# Mutating a nanobody against a Bacillales protein

The target was a pyridoxamine 5'-phosphate oxidase N-terminal domain-containing protein from Bacillales.

Target sequence: MTDKQALEKKIIAVLEDNPYCSFGTVEGNQPKVRYMALFHDGLQLHLATSRKTHKVEELQSNPHVFLLAGYDGKWGREVLSIEGTAAVTSDDSLREKVWSKELKRWFSGPDDPDYVILDITPQRIELTSPDMDVQVWER

Starting nanobody, numbered sequentially along the chain: QVQLQESGGGLVQAGGSLRLSCAASGSISRLATITWYRQAPGKQREWVATMAPFGIINYASSVEGRFTLSRDNAKNTVYLQMNSLKPEDTAVYYCNLDFMVPEYWGQGTQVTVSS

A model of the two together, with the target as the first chain:
């Protein structure tokens, strides 16, 4: 197993333990952030949202994103800082994959016309350990 | 589902003050992002101020020093204190709540600043 593959496994383990993130977008020159539920398939990241949201409009203009996962207001946990790009998709297979019963609060089902996935491809991930050492993964 | 209702708009003379409220139908998570936007007739919606998770507040340069964003968690309400109002602040003001999957918008409240 390569050093990169070992780091990928560590990152995936942290993603599995942290089902939420701070999700950053850009509107013009203005950074925006909100808290979102975080899903993943390996290192590919997925966020569920409505096509009618302002954040979808932002991403259609600028696909560059930043995610922070693992920080809970205290140092003592592993934290992921993720730079990447997002595509807004209504792909049936991906919507089914991400679908969970929790999404019934907002959508009628995985076929809801407003239900979309933010499909996020990481370019650079920093894993910050509790002792503040940083490991860097790059695509 | 969360419902938002803006209030506190009205007609005010230039140099005056107004306090806008955005009342939520339920608790607002401290991890929610709350944003005020405004839109004048025939113009694009303009960002005014944002309260990001953990209470970080940013303002548009056109309002910085004049507007103050705050929240009262016991009342499920966010406030936009607007001082030293100018005619160019005339707009419908909207609050937006972004948390997890959806966004919620209020219906807007009209602010009119006369010269």
């Amino acid at each position: 197993m390569t050093d990169k593959q070992a780091l990928e496994k560590k990152i995936i383990a942290v993603l599995e333990d942290n089902p939420y993130c701070s999700f950053g977008t850009v509107e013009g020159n203005q950074p925006k952030v909100r808290y979102m539920a975080l899903f993943h398939d390996g290192l590919q990241l997925h966020l569920a949202t409505s096509r009618k949201t302002h954040k979808v409009e932002e991403l259609q203009s600028n696909p560059h994103v930043f995610l922070l996962a693992g920080y809970d207001g205290k140092w003592g946990r592993e934290v992921l800082s993720i730079e990447g790009t997002a595509a807004v998709t209504s792909d049936d297979s991906l919507r089914e994959k991400v679908w969970s019963k929790e999404l019934k609060r907002w959508f009628s089902g995985p076929d809801d016309p407003d239900y979309v996935i933010l499909d996020i491809t990481p370019q650079r991930i920093e894993l910050t350990s509790p002792d503040m050492d940083v490991q860097v993964w790059e695509r | 589902q969360v419902q938002l209702q803006e209030s506190g708009g009205g007609l005010v003379q230039a140099g005056g003050s107004l306090r806008l409220s955005c009342a939520a139908s339920g608790s607002i998570s401290r991890l929610a992002t709350i944003t005020w936007y405004r839109q004048a007739p025939g113009k694009q919606r303009e960002w005014v101020a944002t309260m990001a998770p953990f209470g970080i507040i940013n303002y548009a340069s056109s309002v910085e020093g004049r507007f103050t964003l705050s929240r009262d968690n016991a009342k499920n309400t966010v406030y936009l204190q607007m001082n030293s109002l100018k005619p160019e602040d005339t707009a419908v003001y909207y609050c937006n709540l972004d948390f997890m999957v959806p966004e919620y918008w209020g219906q807007g409240t009209q602010v009119t600043v006369s010269s």

Every structure and change in binding here was predicted by computation, and none was measured.

## Step 1: Alanine in place of Val101

With alanine in place of Val101, the binder was predicted to hold the target more avidly. In the CDR3 loop, valine had rested against the target's Ala48, Thr49, Trp106 and Phe107. Alanine kept the aromatic contacts and the backbone hydrogen bond to Thr49, and the binder's Met100 now reached Trp106. Perhaps the smaller side chain let the loop settle closer. The mutation was kept.

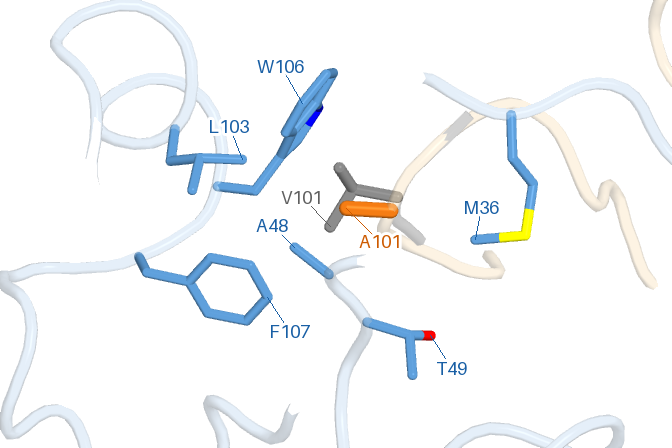
Alanine (orange) in place of Val101 (gray), with target Ala48, Thr49, Trp106 and Phe107 in blue. Dashes in these pictures mark polar contacts in a single prediction; some don't hold up in repeat predictions, and the text doesn't count them.

## Step 2: Aspartate in place of Met100, glutamine in place of Glu103

This CDR3 pair was likely a setback. Aspartate hydrogen-bonded to the backbone of target Ala37 but gave up methionine's packing against Tyr20 and Tyr35, putting a charge on a largely nonpolar patch. Neutral glutamine lost the salt bridge and hydrogen bond to target Lys55. Either mutation could have been responsible.

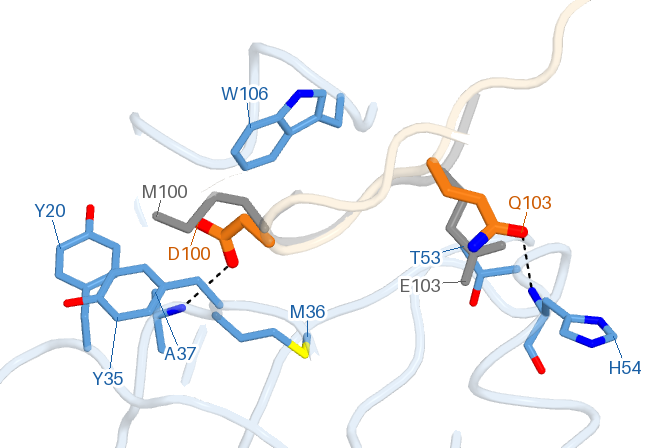
Aspartate in place of Met100 and glutamine in place of Glu103, with target Tyr20, Tyr35, Ala37 and His54.

## Step 3: Phenylalanine in place of Met100

Predicted affinity with phenylalanine declined from the best design so far. Like methionine, the ring touched the target's Tyr20, Tyr35, Met36, Ala37 and Trp106, and the loop's backbone even gained hydrogen bonding to target Lys55. So the contacts did not explain the decline, though a flexible chain may have fitted more comfortably than a rigid ring.

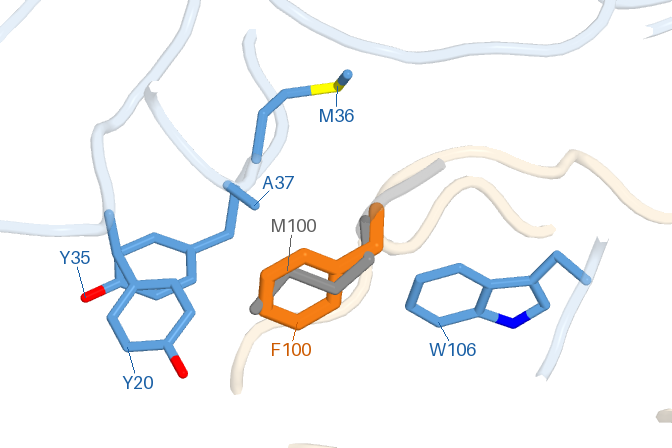
Phenylalanine in place of Met100, with target Tyr20, Tyr35, Met36 and Trp106.

## Step 4: Tyrosines in place of Phe99 and Pro102, serine in place of Glu103

Built from the best design so far, this triple variant was computed to be much the weaker binder. Phe99 had leaned on target Tyr35, Pro102 on target Trp106, and Glu103 had paired with target Lys55. The variant could not be placed reliably on the target, so we cannot say which contacts survived.

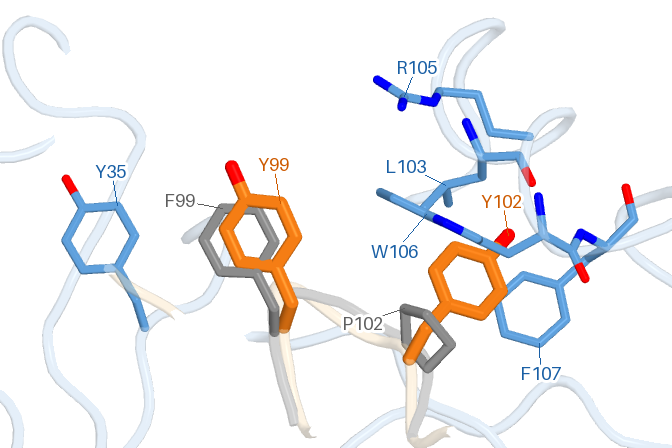
Tyrosines in place of Phe99 and Pro102, overlaid on the earlier pose, with target Tyr35 and Trp106.

## Step 5: Leucine in place of Pro102, aspartate in place of Glu103

With leucine and aspartate, the binder was expected to bind more avidly. Proline had touched only the target's Trp106, while leucine reached Phe107 too, a natural match of hydrocarbon and aromatic rings. The shorter aspartate stayed against target Thr53 and bonded to the His54 backbone, but lost the Lys55 salt bridge. Elsewhere, binder Tyr37 picked up target Glu27, and the binder's Met100 backbone bonded to Lys55. Both mutations went forward, their separate effects unknown.

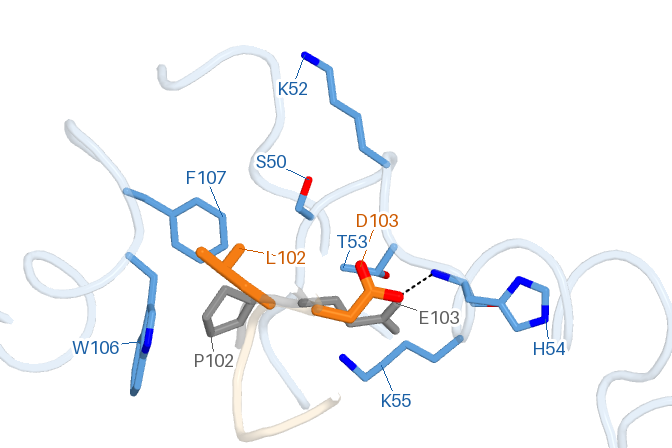
Leucine in place of Pro102 and aspartate in place of Glu103, with target Thr53, His54, Trp106 and Phe107.

## Step 6: Valine in place of Ala101, glycine in place of Leu102

Valine with glycine was likely a large setback. Valine regained target Ala48 but lacked a backbone hydrogen bond that alanine by now made to target Ser50. Glycine bonded to target Lys55 but had no side chain to cover Trp106 and Phe107, and binder Met100 also left Trp106. Uncovering those rings was a plausible cause.

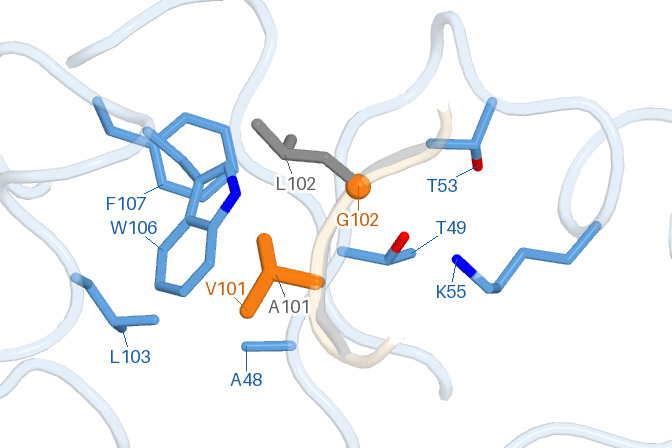
Valine in place of Ala101 and glycine in place of Leu102, with target Ala48, Trp106 and Phe107.

## Step 7: Lysine in place of Thr33, serine in place of Thr35

Modelled affinity for this CDR1 pair improved on the best design so far. Lysine traded threonine's hydrogen bond to the target's Val33 backbone for packing along Lys32 and Arg34. Binder position 35 hardly met the target before or after. In the framework, Trp47 regained contact with target Lys32, while Tyr37 lost its bond there. With lysine's positive charge close to Arg34's, the contacts offered no clear explanation. Both mutations were kept.

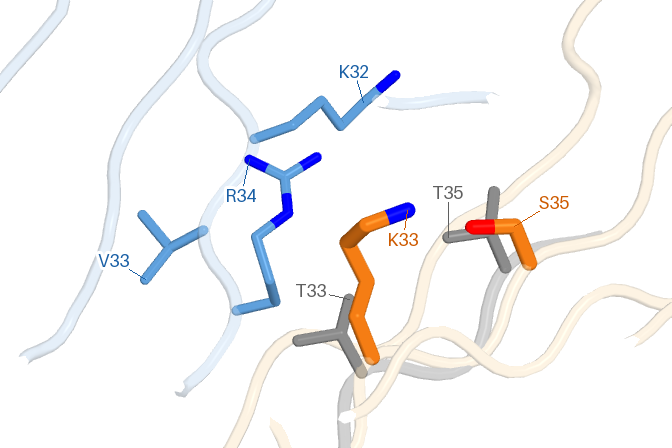
Lysine in place of Thr33 and serine in place of Thr35, with target Lys32, Val33 and Arg34.

## Step 8: Leucine in place of Met100, proline in place of Tyr104

This CDR3 variant was predicted to bind far more weakly than the best design so far. Leucine kept the backbone bond to target Tyr35 but lost packing against Tyr35 and Ala37. Tyr104 had only grazed target Trp106, and proline made no lasting contact, although its constrained backbone might have distorted the loop.

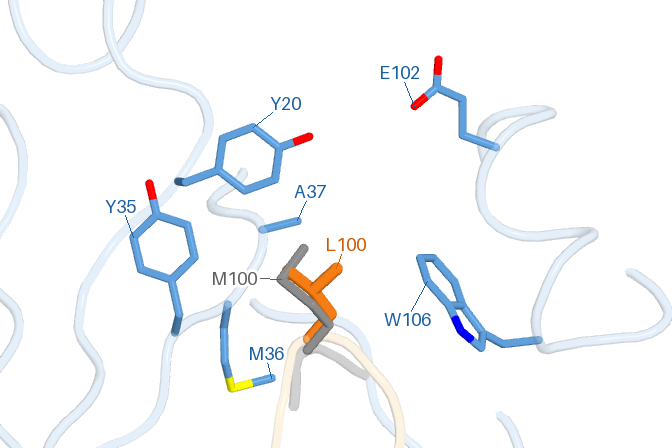
Leucine in place of Met100, with target Tyr20, Tyr35, Ala37 and Trp106.

## Step 9: Tyrosines in place of Thr50 and Phe54, phenylalanine in place of Asn58

With these CDR2 mutations, the binder was computed to bind more avidly. Tyr50 preserved threonine's contact with target Lys32 and was long enough to hydrogen-bond to the Pro31 backbone. Phe58 just brushed target Gln30, and position 54 still made no regular contact. Tyr50 seemed the likeliest contributor, but it was never tested alone. All three were carried forward.

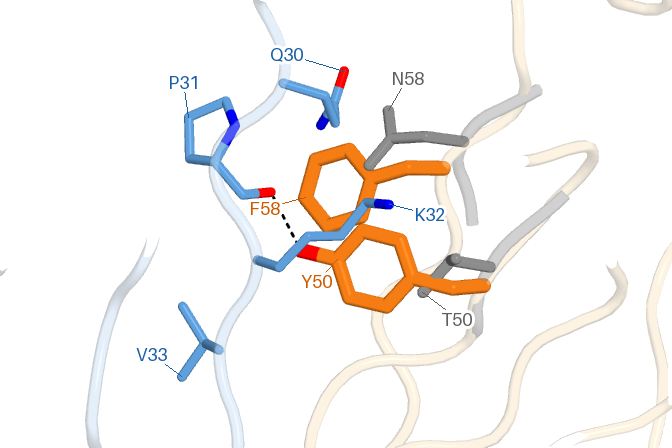
Tyrosine in place of Thr50 and phenylalanine in place of Asn58, with target Gln30, Pro31 and Lys32.

## Step 10: Tryptophan in place of Phe99, asparagine in place of Ala101

These larger side chains were likely a setback. Tryptophan only skimmed target Tyr35, where phenylalanine had packed. Asparagine gained a hydrogen bond to the target's Ala48 backbone but lost Ser50 and Phe107, and binder Met100 let go of target Lys55. The new bond apparently did not repay those losses.

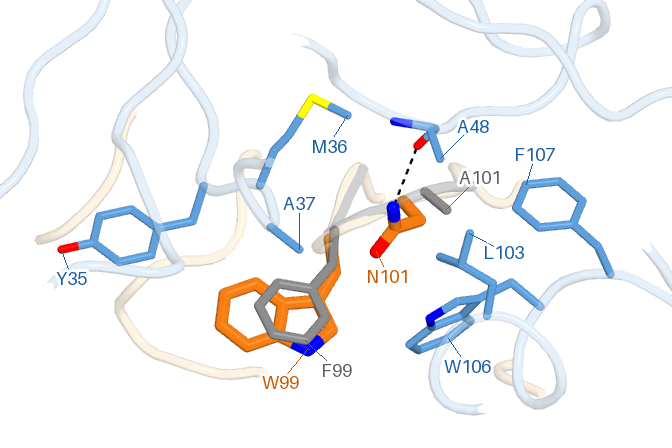
Tryptophan in place of Phe99 and asparagine in place of Ala101, with target Tyr35, Ala48 and Phe107.

## Step 11: Histidine in place of Tyr50, isoleucine in place of Ala101

Expected affinity for this pair fell below the best design so far. Histidine lay against the target's Gln30 and Lys32 without the Pro31 bond. Isoleucine added packing with target Ala48 and Leu103, but notice the price: the Ser50 bond disappeared, and binder Met100 lost target Lys55 and Trp106. Extra bulk may have displaced the loop.

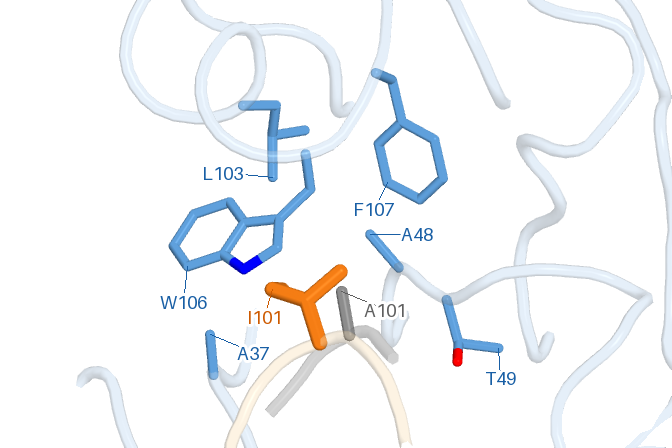
Isoleucine in place of Ala101, with target Ala48, Leu103, Trp106 and Phe107.

## Step 12: Threonines in place of Lys33 and Tyr50, valine in place of Ala101

This variant restored three starting residues to the best design so far and was modelled as the weaker binder. Thr33 recovered its bond to target Val33, but Thr50 lost the one to target Pro31. With valine, as with isoleucine, the bond to target Ser50 vanished and binder Met100 parted from target Lys55 and Trp106.

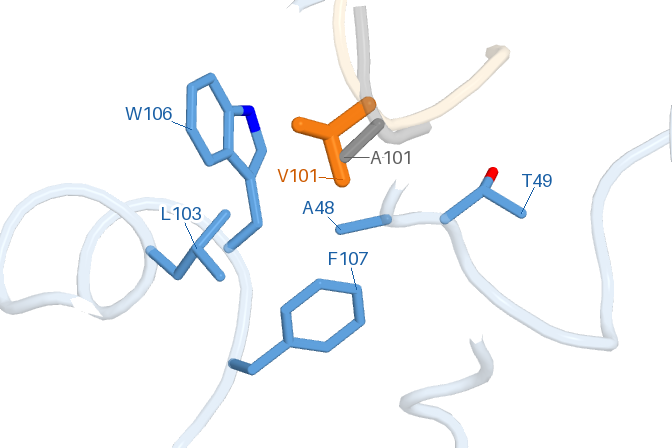
Valine in place of Ala101, with target Thr49, Trp106 and Phe107.

## Step 13: Glutamate in place of Asp103, tryptophan in place of Tyr104

With these conservative CDR3 mutations, the binder was predicted to bind far less avidly. Yet glutamate added packing against target His54, and tryptophan settled onto target Trp106, which tyrosine had scarcely reached. Binder Tyr37 lost its packing with target Glu27, but the contacts did not account for so large a drop.

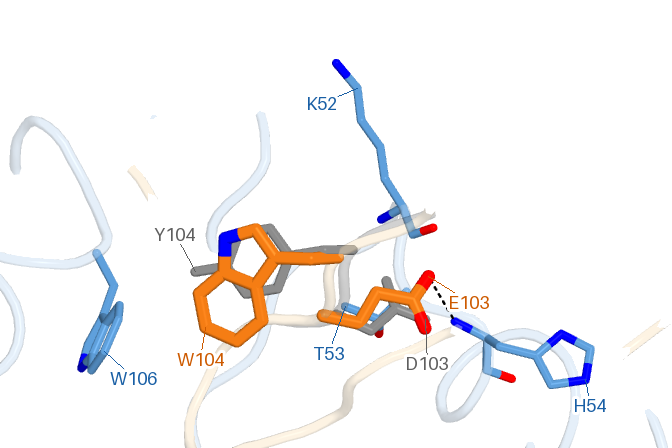
Glutamate in place of Asp103 and tryptophan in place of Tyr104, with target Thr53, His54 and Trp106.

## Step 14: Valine in place of Tyr50, leucine in place of Met100

Valine with leucine was likely a setback. Valine still touched target Lys32 but had no hydroxyl to offer Pro31. Leucine retained most of methionine's contacts yet again missed target Ala37, perhaps because its branched chain was shorter.

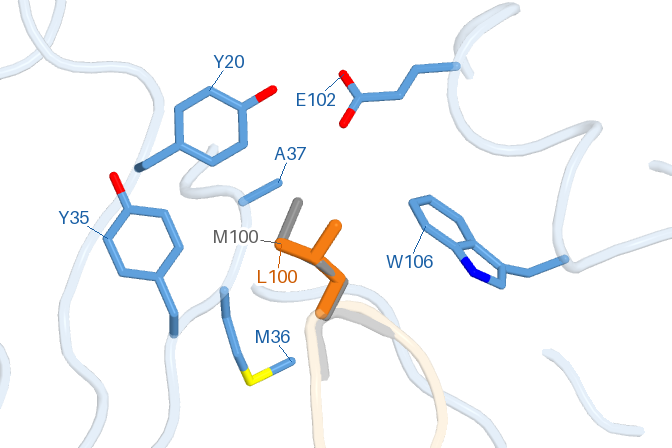
Leucine in place of Met100, with target Tyr20, Met36, Ala37 and Trp106.

## Step 15: Aspartate in place of Tyr50, phenylalanine in place of Asp98, isoleucine in place of Tyr104

Computed affinity for this trio dropped far below the best design so far. No trustworthy pose emerged, so the new contacts were unknown. In CDR3, Asp98 had formed salt bridges with the target's Arg34 and Lys55, which phenylalanine could not supply, though the other mutations may have mattered as much.

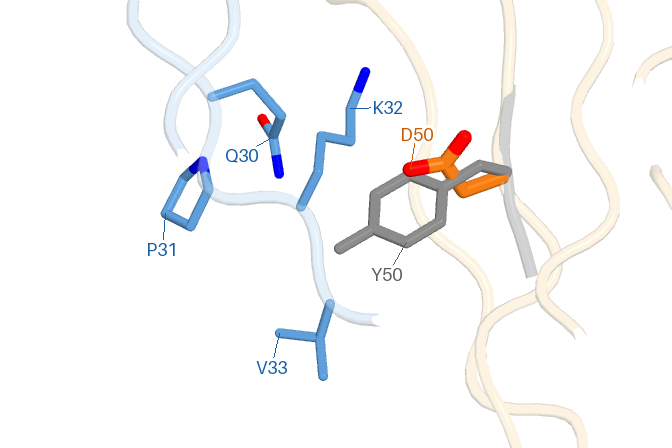
Aspartate in place of Tyr50, overlaid on the earlier pose, with target Gln30, Pro31 and Lys32.

## Step 16: Tryptophan in place of Phe58, asparagine in place of Leu102

Made from the best design so far, this variant was the weaker predicted binder. Tryptophan made fuller contact with target Gln30. Polar asparagine, however, exchanged leucine's packing against the target's Trp106 and Phe107 for glancing contacts, again suggesting that those rings suited a nonpolar partner.

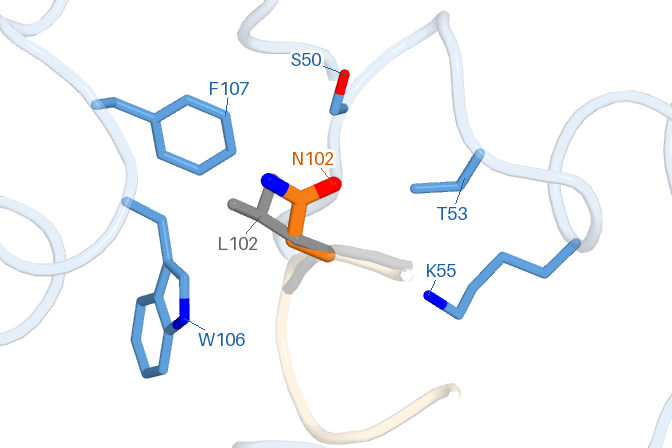
Asparagine in place of Leu102, with target Ser50, Thr53, Trp106 and Phe107.

## What the predictions favored

The best design overall came from step 9 and was predicted to bind far better than the start. It carried Lys33, Ser35, Tyr50, Tyr54, Phe58, Ala101, Leu102 and Asp103.

Final sequence: QVQLQESGGGLVQAGGSLRLSCAASGSISRLAKISWYRQAPGKQREWVAYMAPYGIIFYASSVEGRFTLSRDNAKNTVYLQMNSLKPEDTAVYYCNLDFMALDYWGQGTQVTVSS

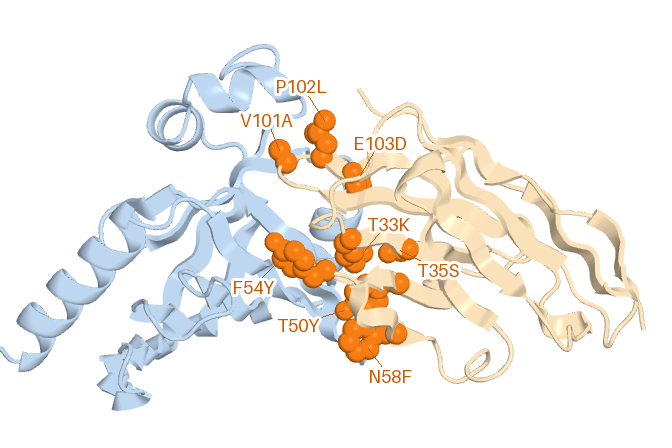
The final complex, with the target pale blue, the binder pale orange and the mutated side chains as orange spheres.

So what did this target want? CDR3 carried most of the interface. The predictions favored flexible methionine at 100, small alanine at 101 and nonpolar leucine at 102, together covering the target's Trp106 and Phe107 while the loop's backbone bonded to Tyr35, Thr49 and Ser50. Around them, the favored design had acidic Asp98 facing target Arg34 and Lys55, Phe99 on target Tyr35, and short Asp103 by target His54. Beyond the loop, Tyr50 reached the target's Pro31 backbone, and framework Tyr37, Arg45 and Trp47 also made contact.

The predictions disfavored bulk at 101 and phenylalanine at 100, the only lessons backed by single mutations. More tentatively, they argued against aspartate or leucine at 100, glycine or asparagine at 102, and replacing Tyr50, Asp98, Phe99 or Tyr104, even where a replacement added contacts.